Designing a nanobody against RNA polymerase subunit H

A tyrosine flanked by two other aromatic residues marks this site on DNA-directed RNA polymerase subunit H, from the DPANN group. Our binder is a nanobody. All structures and outcomes here are computed, not measured, and may be mistaken.

Target sequence: MRGDMVEKKIDILKHVLVPKHQILSEKEKLQVLEEYNISPIQLPVIKSKDPIVKAMDAKIGDIIMILRKGPSGEYKYYRRVAD

Starting binder: QVQLQESGGGLVQAGGSLRLSCAASGSKIGINIMGWYRQAPGKEREFVAGIHIVGNTEYADSVKGRFTISRDNAKNTVYLQMNSLKPEDTAVYYCAVVDRLDGDYEPGDESAYDYWGQGTQVTVSS

In silico complex, binder last:
Amino acid sequence: MRGDMVEKKIDILKHVLVPKHQILSEKEKLQVLEEYNISPIQLPVIKSKDPIVKAMDAKIGDIIMILRKGPSGEYKYYRRVAD
Amino acid sequence: QVQLQESGGGLVQAGGSLRLSCAASGSKIGINIMGWYRQAPGKEREFVAGIHIVGNTEYADSVKGRFTISRDNAKNTVYLQMNSLKPEDTAVYYCAVVDRLDGDYEPGDESAYDYWGQGTQVTVSS
């Protein structure tokens, strides 16, 4: 199935219920891994087939920052694109 | 298969401080969330604090400003710094972890936690 049929009906990156997503630069990726003293495989995963990943044109190995709202305000969350 | 070992509990006077630790072993990749729950006699177990592998924290309202959770990802160890302790903080404190990376879990969602420690007693005298 071509993903453009489903993704064209909804612009999921602009949907009010979808938090902001941003692909990290290589510098930002290294900073996150160093800050939390982890390797990339330890990051929570988002699947490469996920509609958000496809909409962003993110690739396997990219790290996506997600700006979420929690009880104490906004916070950054990170997921690695994987199969 | 993850094993948890709590330490740092004990007897302390009201207004005092304690630091709890919990070391996790047996995880193959990494532990998504590490958290602390507590159970006082005659009460249901309740969420205290939790922390994601990427640093996001959540606290129960009753402990905000007094307790601080942190983790050392190289040691798979979570800490709970408990300051300004009150008699109502007396409970068995349990370490728990979410050892799954494939989901979006909240630290306060008790049903998400895969593994639980044996608990450590904290007693705050008045």

Numbering is sequential along each chain. That tyrosine is target Y77, touched by the binder's CDR2 residues H52 and V54, while CDR3 reaches target Q42 to V45 and R68. Each variant edits the current lead, initially the starting binder.

Does G30M/N56Y/D104N/E106R impair binding? Result: yes, severely, in the prediction. No reliable pose emerges. Binder N56 rested on target Y75, and D104 formed a salt bridge with target R68. Removing that charge may matter, but four edits share the blame.

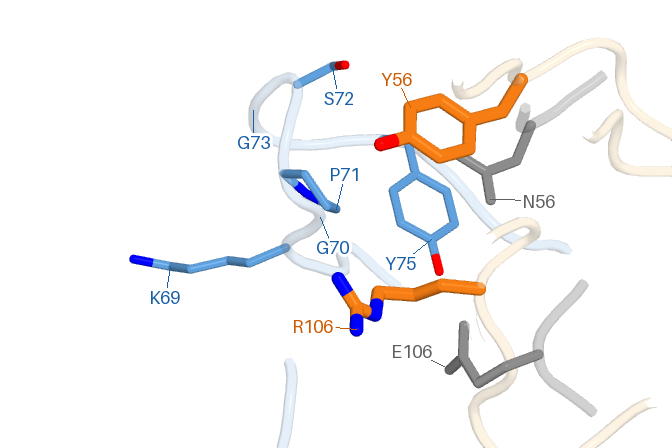
N56Y/E106R near target S72 and Y75, with old side chains gray, new ones orange and target residues blue. Here and below, any dashes link polar atoms that lie close in one sampled model; the text follows the consensus of the predictions, so the two can differ.

Is G30Y/N56S/L101F/D104S a weaker or stronger partner? Result: much weaker, the model suggests, with no dependable pose. Binder L101 lay along target Q42, L43 and P44, where a rigid ring may fit poorly, and D104 again loses its charge.

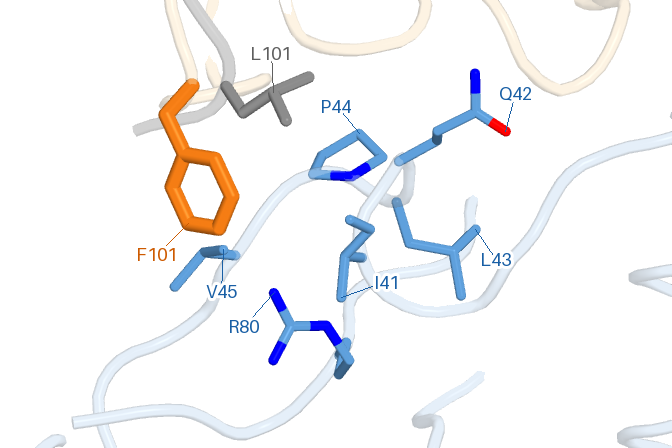
L101F beside target Q42 to V45, overlaid on the lead's pose.

Would N32D/D102Y bind any differently? Result: yes, more strongly by prediction, and it becomes the current lead. In CDR1, D32 hydrogen-bonds to target Y77. In CDR3, previously idle position 102 now lays a ring against target V45 and K47. Binder L101, G103 and D104 gain polar contacts with target R79, while I29 releases target I41 and Q42. Neither edit can claim sole credit.

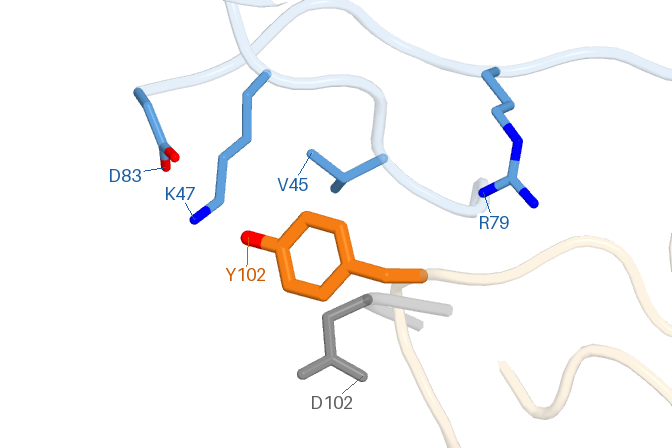
D102Y with target V45, K47, R79 and D83.

Does G55I/L101Q help or hurt? Result: it hurts predicted binding. Binder Q101 keeps leucine's contacts, including the backbone hydrogen bond with target V45. Binder I55 settles against target Y36, but V54 loses its backbone bond to that tyrosine, perhaps because replacing glycine constrains the loop.

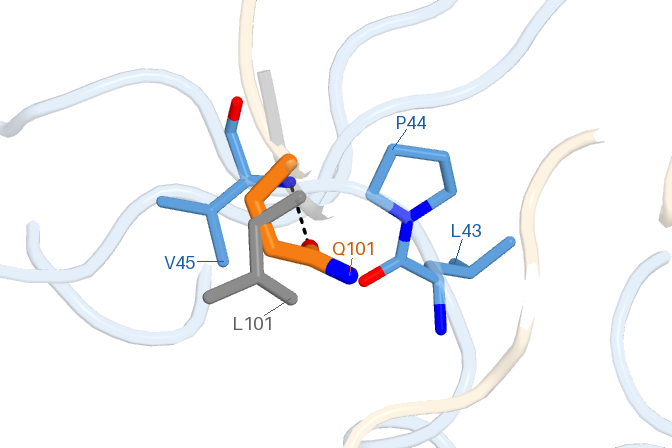
L101Q beside target L43, P44 and V45.

Does V54M/N56G impair binding? Result: yes, a steep loss is predicted, and placement becomes uncertain. Binder V54 nestled among target Y36, Y77 and Y78. Methionine may fit that cluster badly, while glycine removes the side chain that met target Y75.

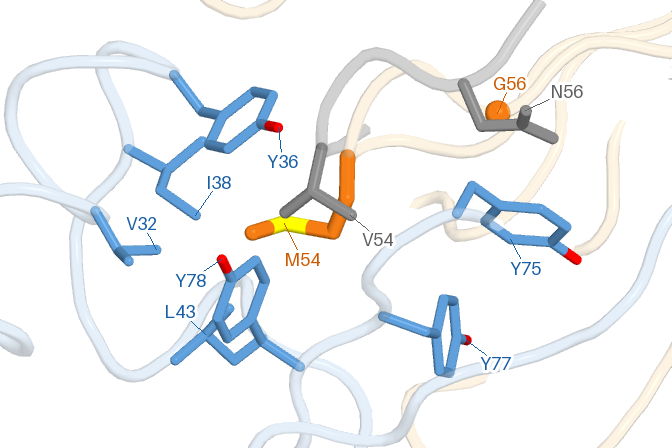
V54M/N56G among target Y36, Y75, Y77 and Y78.

Is I53S a weaker or stronger partner? Result: far weaker, as modelled, without a trustworthy pose. Binder I53 pressed against target I38 and Q42. Small, polar serine probably cannot supply the nonpolar surface needed here.

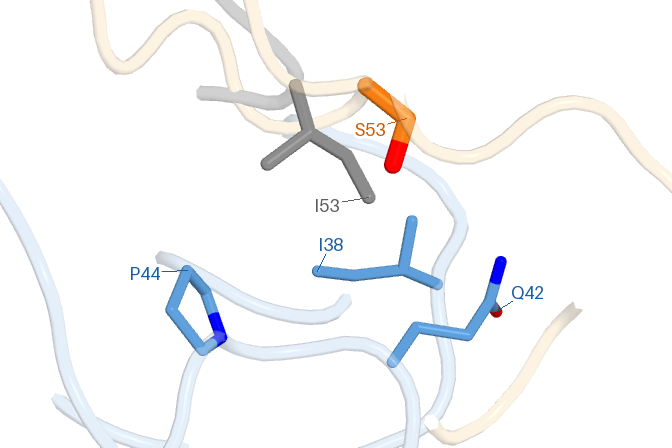
I53S near target I38, Q42 and P44.

Would Y102L/D104N bind any differently? Result: yes, it is expected to bind much more weakly. Binder L102 gives up tyrosine's hold on target V45 and K47, only grazing P44 and R79. At binder 104, the salt bridge to target R79 becomes a neutral hydrogen bond. CDR2 gains one hydrogen bond but sheds some packing.

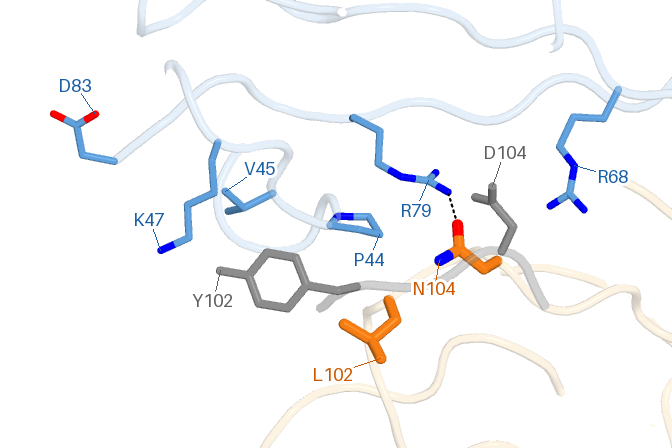
Y102L/D104N with target V45, K47, R68 and R79.

Does H52R help or hurt? Result: it helps in the prediction and becomes the current lead. Binder R52 keeps histidine's contact with target Y77, leaves Y75 and approaches R68, a like charge. The benefit may lie elsewhere: binder L101 regains target Q42 and L43, and Y102 hydrogen-bonds to the backbone of target D83. Binder D32, L101 and E106 each lose a hydrogen bond, however, so the explanation is incomplete.

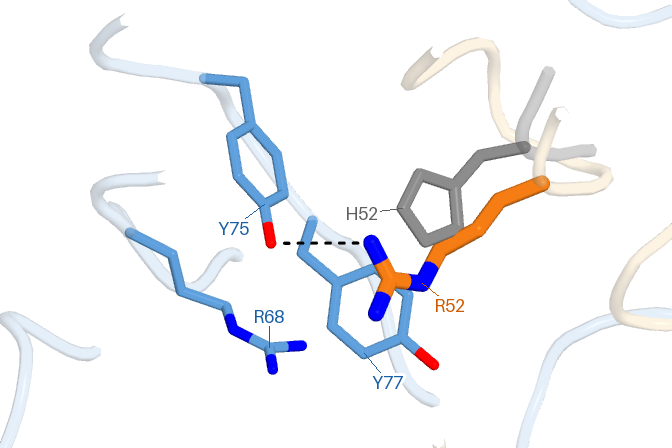
H52R beside target R68, Y75 and Y77.

Does G30L/D104F impair binding? Result: yes, heavily, by computation, with no settled pose. Binder G30 had no lasting contact, but D104 pairs with target R68 in this lead, and phenylalanine cannot form that salt bridge.

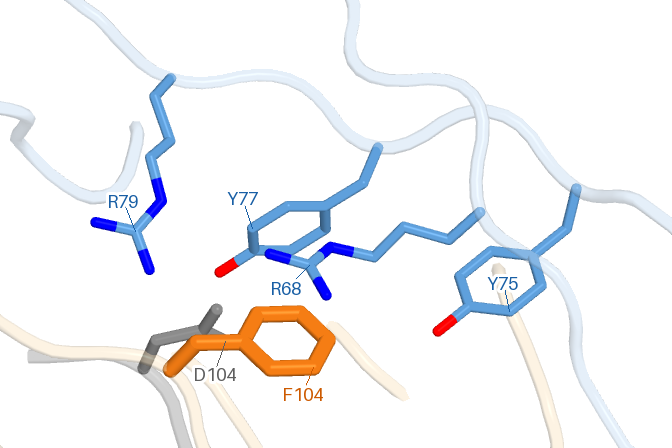
D104F near target R68, Y77 and R79.

Is G30E/D32L/V54I/E106Q a weaker or stronger partner? Result: much weaker in the model, which cannot place it reliably. Of these binder positions, only V54 was firmly engaged. Isoleucine might crowd the target's tyrosines, though that edit is not isolated.

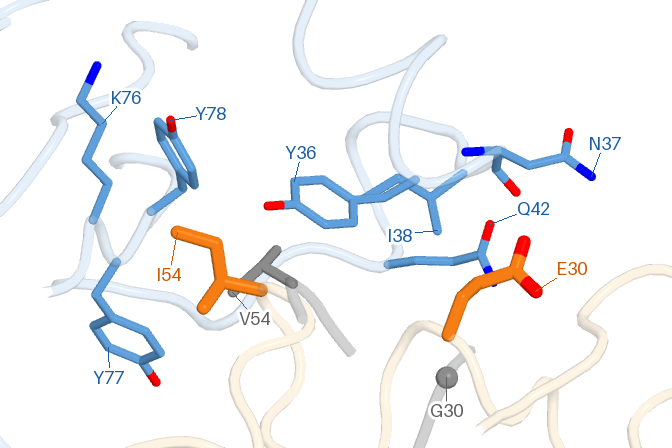
V54I/G30E near target Y36, Q42 and Y78, overlaid on the lead's pose.

Would G30S/D32I/V54M/G103R bind any differently? Result: yes, far more weakly by prediction, with no convincing pose. Binder 54 grows again, and G103, whose backbone bonded to target R79, becomes a bulky cation near that arginine. Either could contribute.

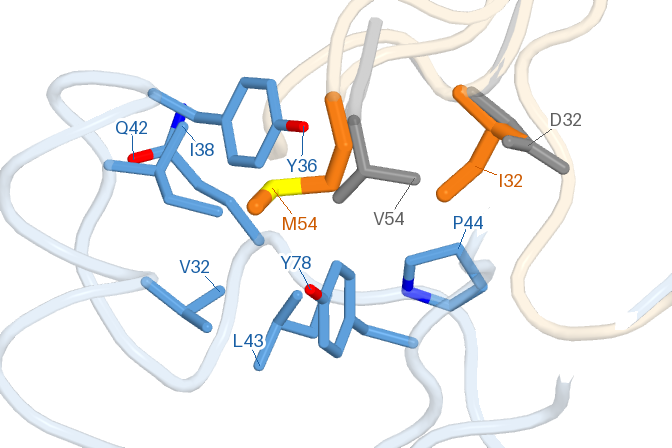
V54M/D32I near target Y36, P44 and Y78, overlaid on the lead's pose.

Does K28I/D32N/I53V/A112E help or hurt? Result: it helps computed binding and becomes the current lead. Binder V53 stays nonpolar and keeps target P44 while releasing I38 and Q42. Restored N32 only brushes the target, and positions 28 and 112 make no stable contact. Binder L101 also loses target L43, and G103 its bond to target R79, so contacts do not explain the gain.

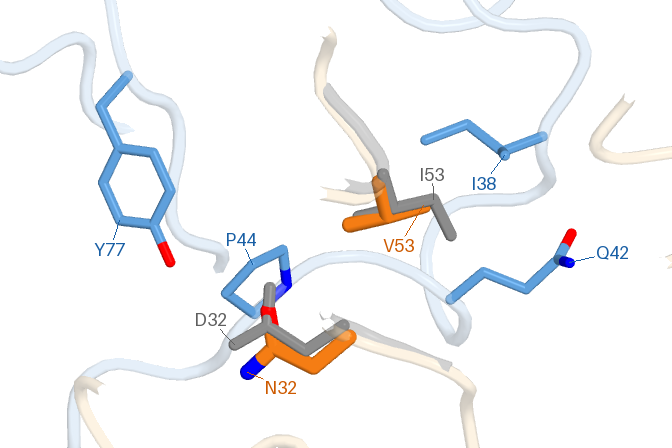
I53V/D32N with target I38, Q42, P44 and Y77.

Does R52T/V53T/V54A/D104T impair binding? Result: yes, a large drop is predicted, and the pose is unresolved. The edits shrink the binder side chains facing target Y77, put a hydroxyl beside target P44 and remove the charge paired with target R68.

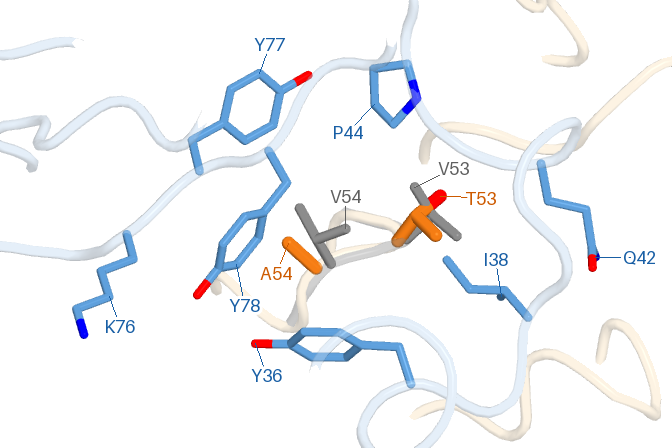
V54A/V53T near target Y36, P44 and Y77, overlaid on the lead's pose.

Is V54A/G55Y/L101I/Y102F a weaker or stronger partner? Result: far weaker, the computation suggests, with no firm placement. Alanine offers the target's tyrosines less surface, and phenylalanine lacks the hydroxyl that probably bonded to target D83. The edits at binder 55 and 101 may add strain.

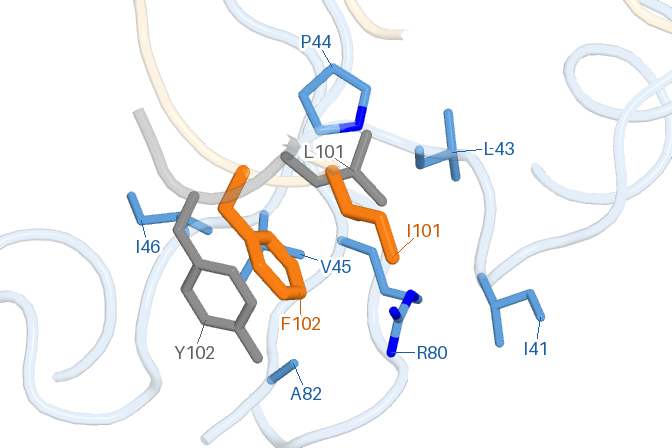
Y102F/L101I near target P44 and V45, overlaid on the lead's pose.

Would R52I/V54A/G55R/Y102F bind any differently? Result: yes, much more weakly in the model, again without a credible pose. It repeats V54A and Y102F, replaces the arginine on target Y77 and adds bulk beside target Y36. Their effects cannot be separated.

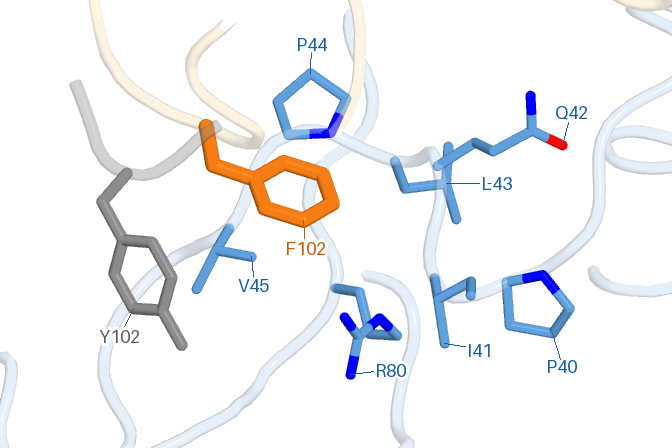
Y102F near target P44 and V45, overlaid on the lead's pose.

Does D104G help or hurt? Result: it hurts predicted binding badly, leaving no reliable pose. Glycine removes the salt bridge to target R68 and may loosen CDR3.

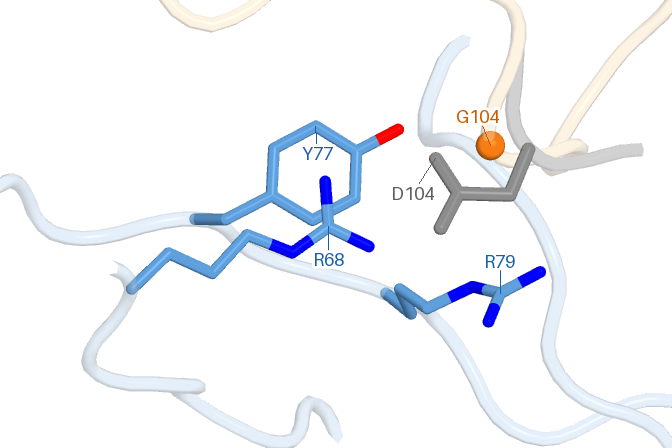
D104G near target R68, Y77 and R79, overlaid on the lead's pose.

Does D104E impair binding? Result: yes, sharply, by prediction. Binder E104 keeps the salt bridge to target R68 and adds one to R79. Binder N73 gains a hydrogen bond to target Q42, while L101 loses its contact there. These contacts hardly explain the fall; perhaps the longer side chain displaces the loop.

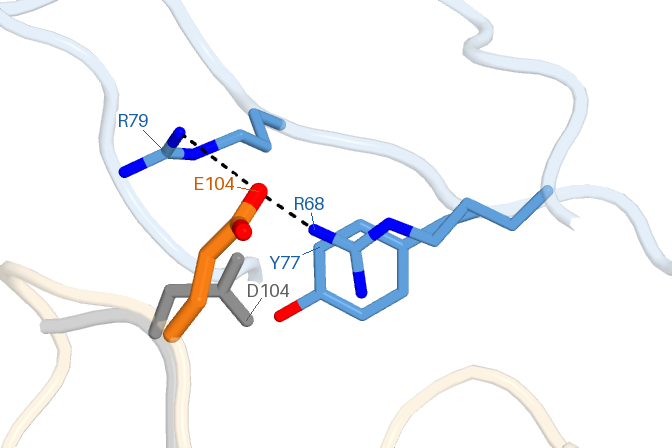
D104E with target R68, Y77 and R79.

Is D104V a weaker or stronger partner? Result: much weaker, as computed, with no dependable pose. Valine is near aspartate in size but cannot pair with target R68. Taken with glycine and glutamate, this suggests that both charge and length matter.

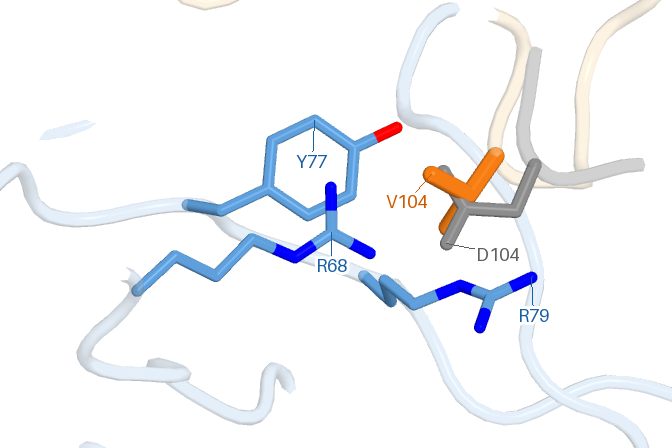
D104V near target R68, Y77 and R79, overlaid on the lead's pose.

The best design carries K28I/H52R/I53V/D102Y/A112E. It has a confidently modelled interface and is predicted to bind far better than the start.

Final binder: QVQLQESGGGLVQAGGSLRLSCAASGSIIGINIMGWYRQAPGKEREFVAGIRVVGNTEYADSVKGRFTISRDNAKNTVYLQMNSLKPEDTAVYYCAVVDRLYGDYEPGDESEYDYWGQGTQVTVSS

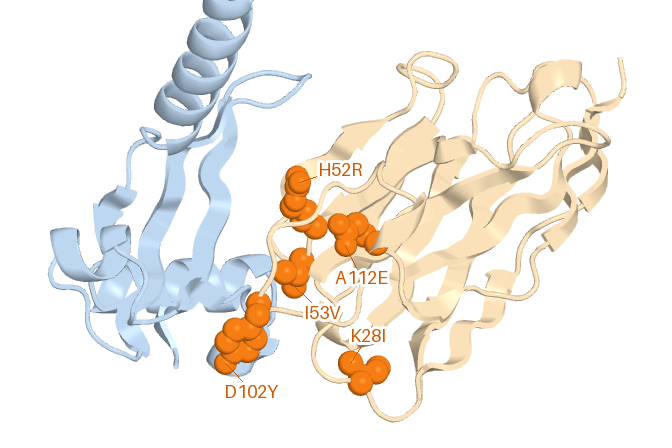
The final complex, with the target pale blue, the binder pale orange and side chains that differ from the start as orange spheres.

What does this target want? In CDR2, the predictions favor arginine at 52 against target Y77, a nonpolar side chain at 53 against target P44, and valine at 54 among target Y36, Y77 and Y78. Binder N56 on target Y75 and framework N73 on target Y36 and I38 complete that side. In CDR3, they favor leucine at 101, backbone-bonded to target V45, tyrosine at 102 across target V45, K47 and D83, and aspartate at 104 opposite target R68.

The predictions argue most clearly against serine at binder 53 and against replacing D104, even with glutamate. Resizing V54 or replacing G30, G55, L101 or Y102 also looks risky, though those edits only ever appear in combinations.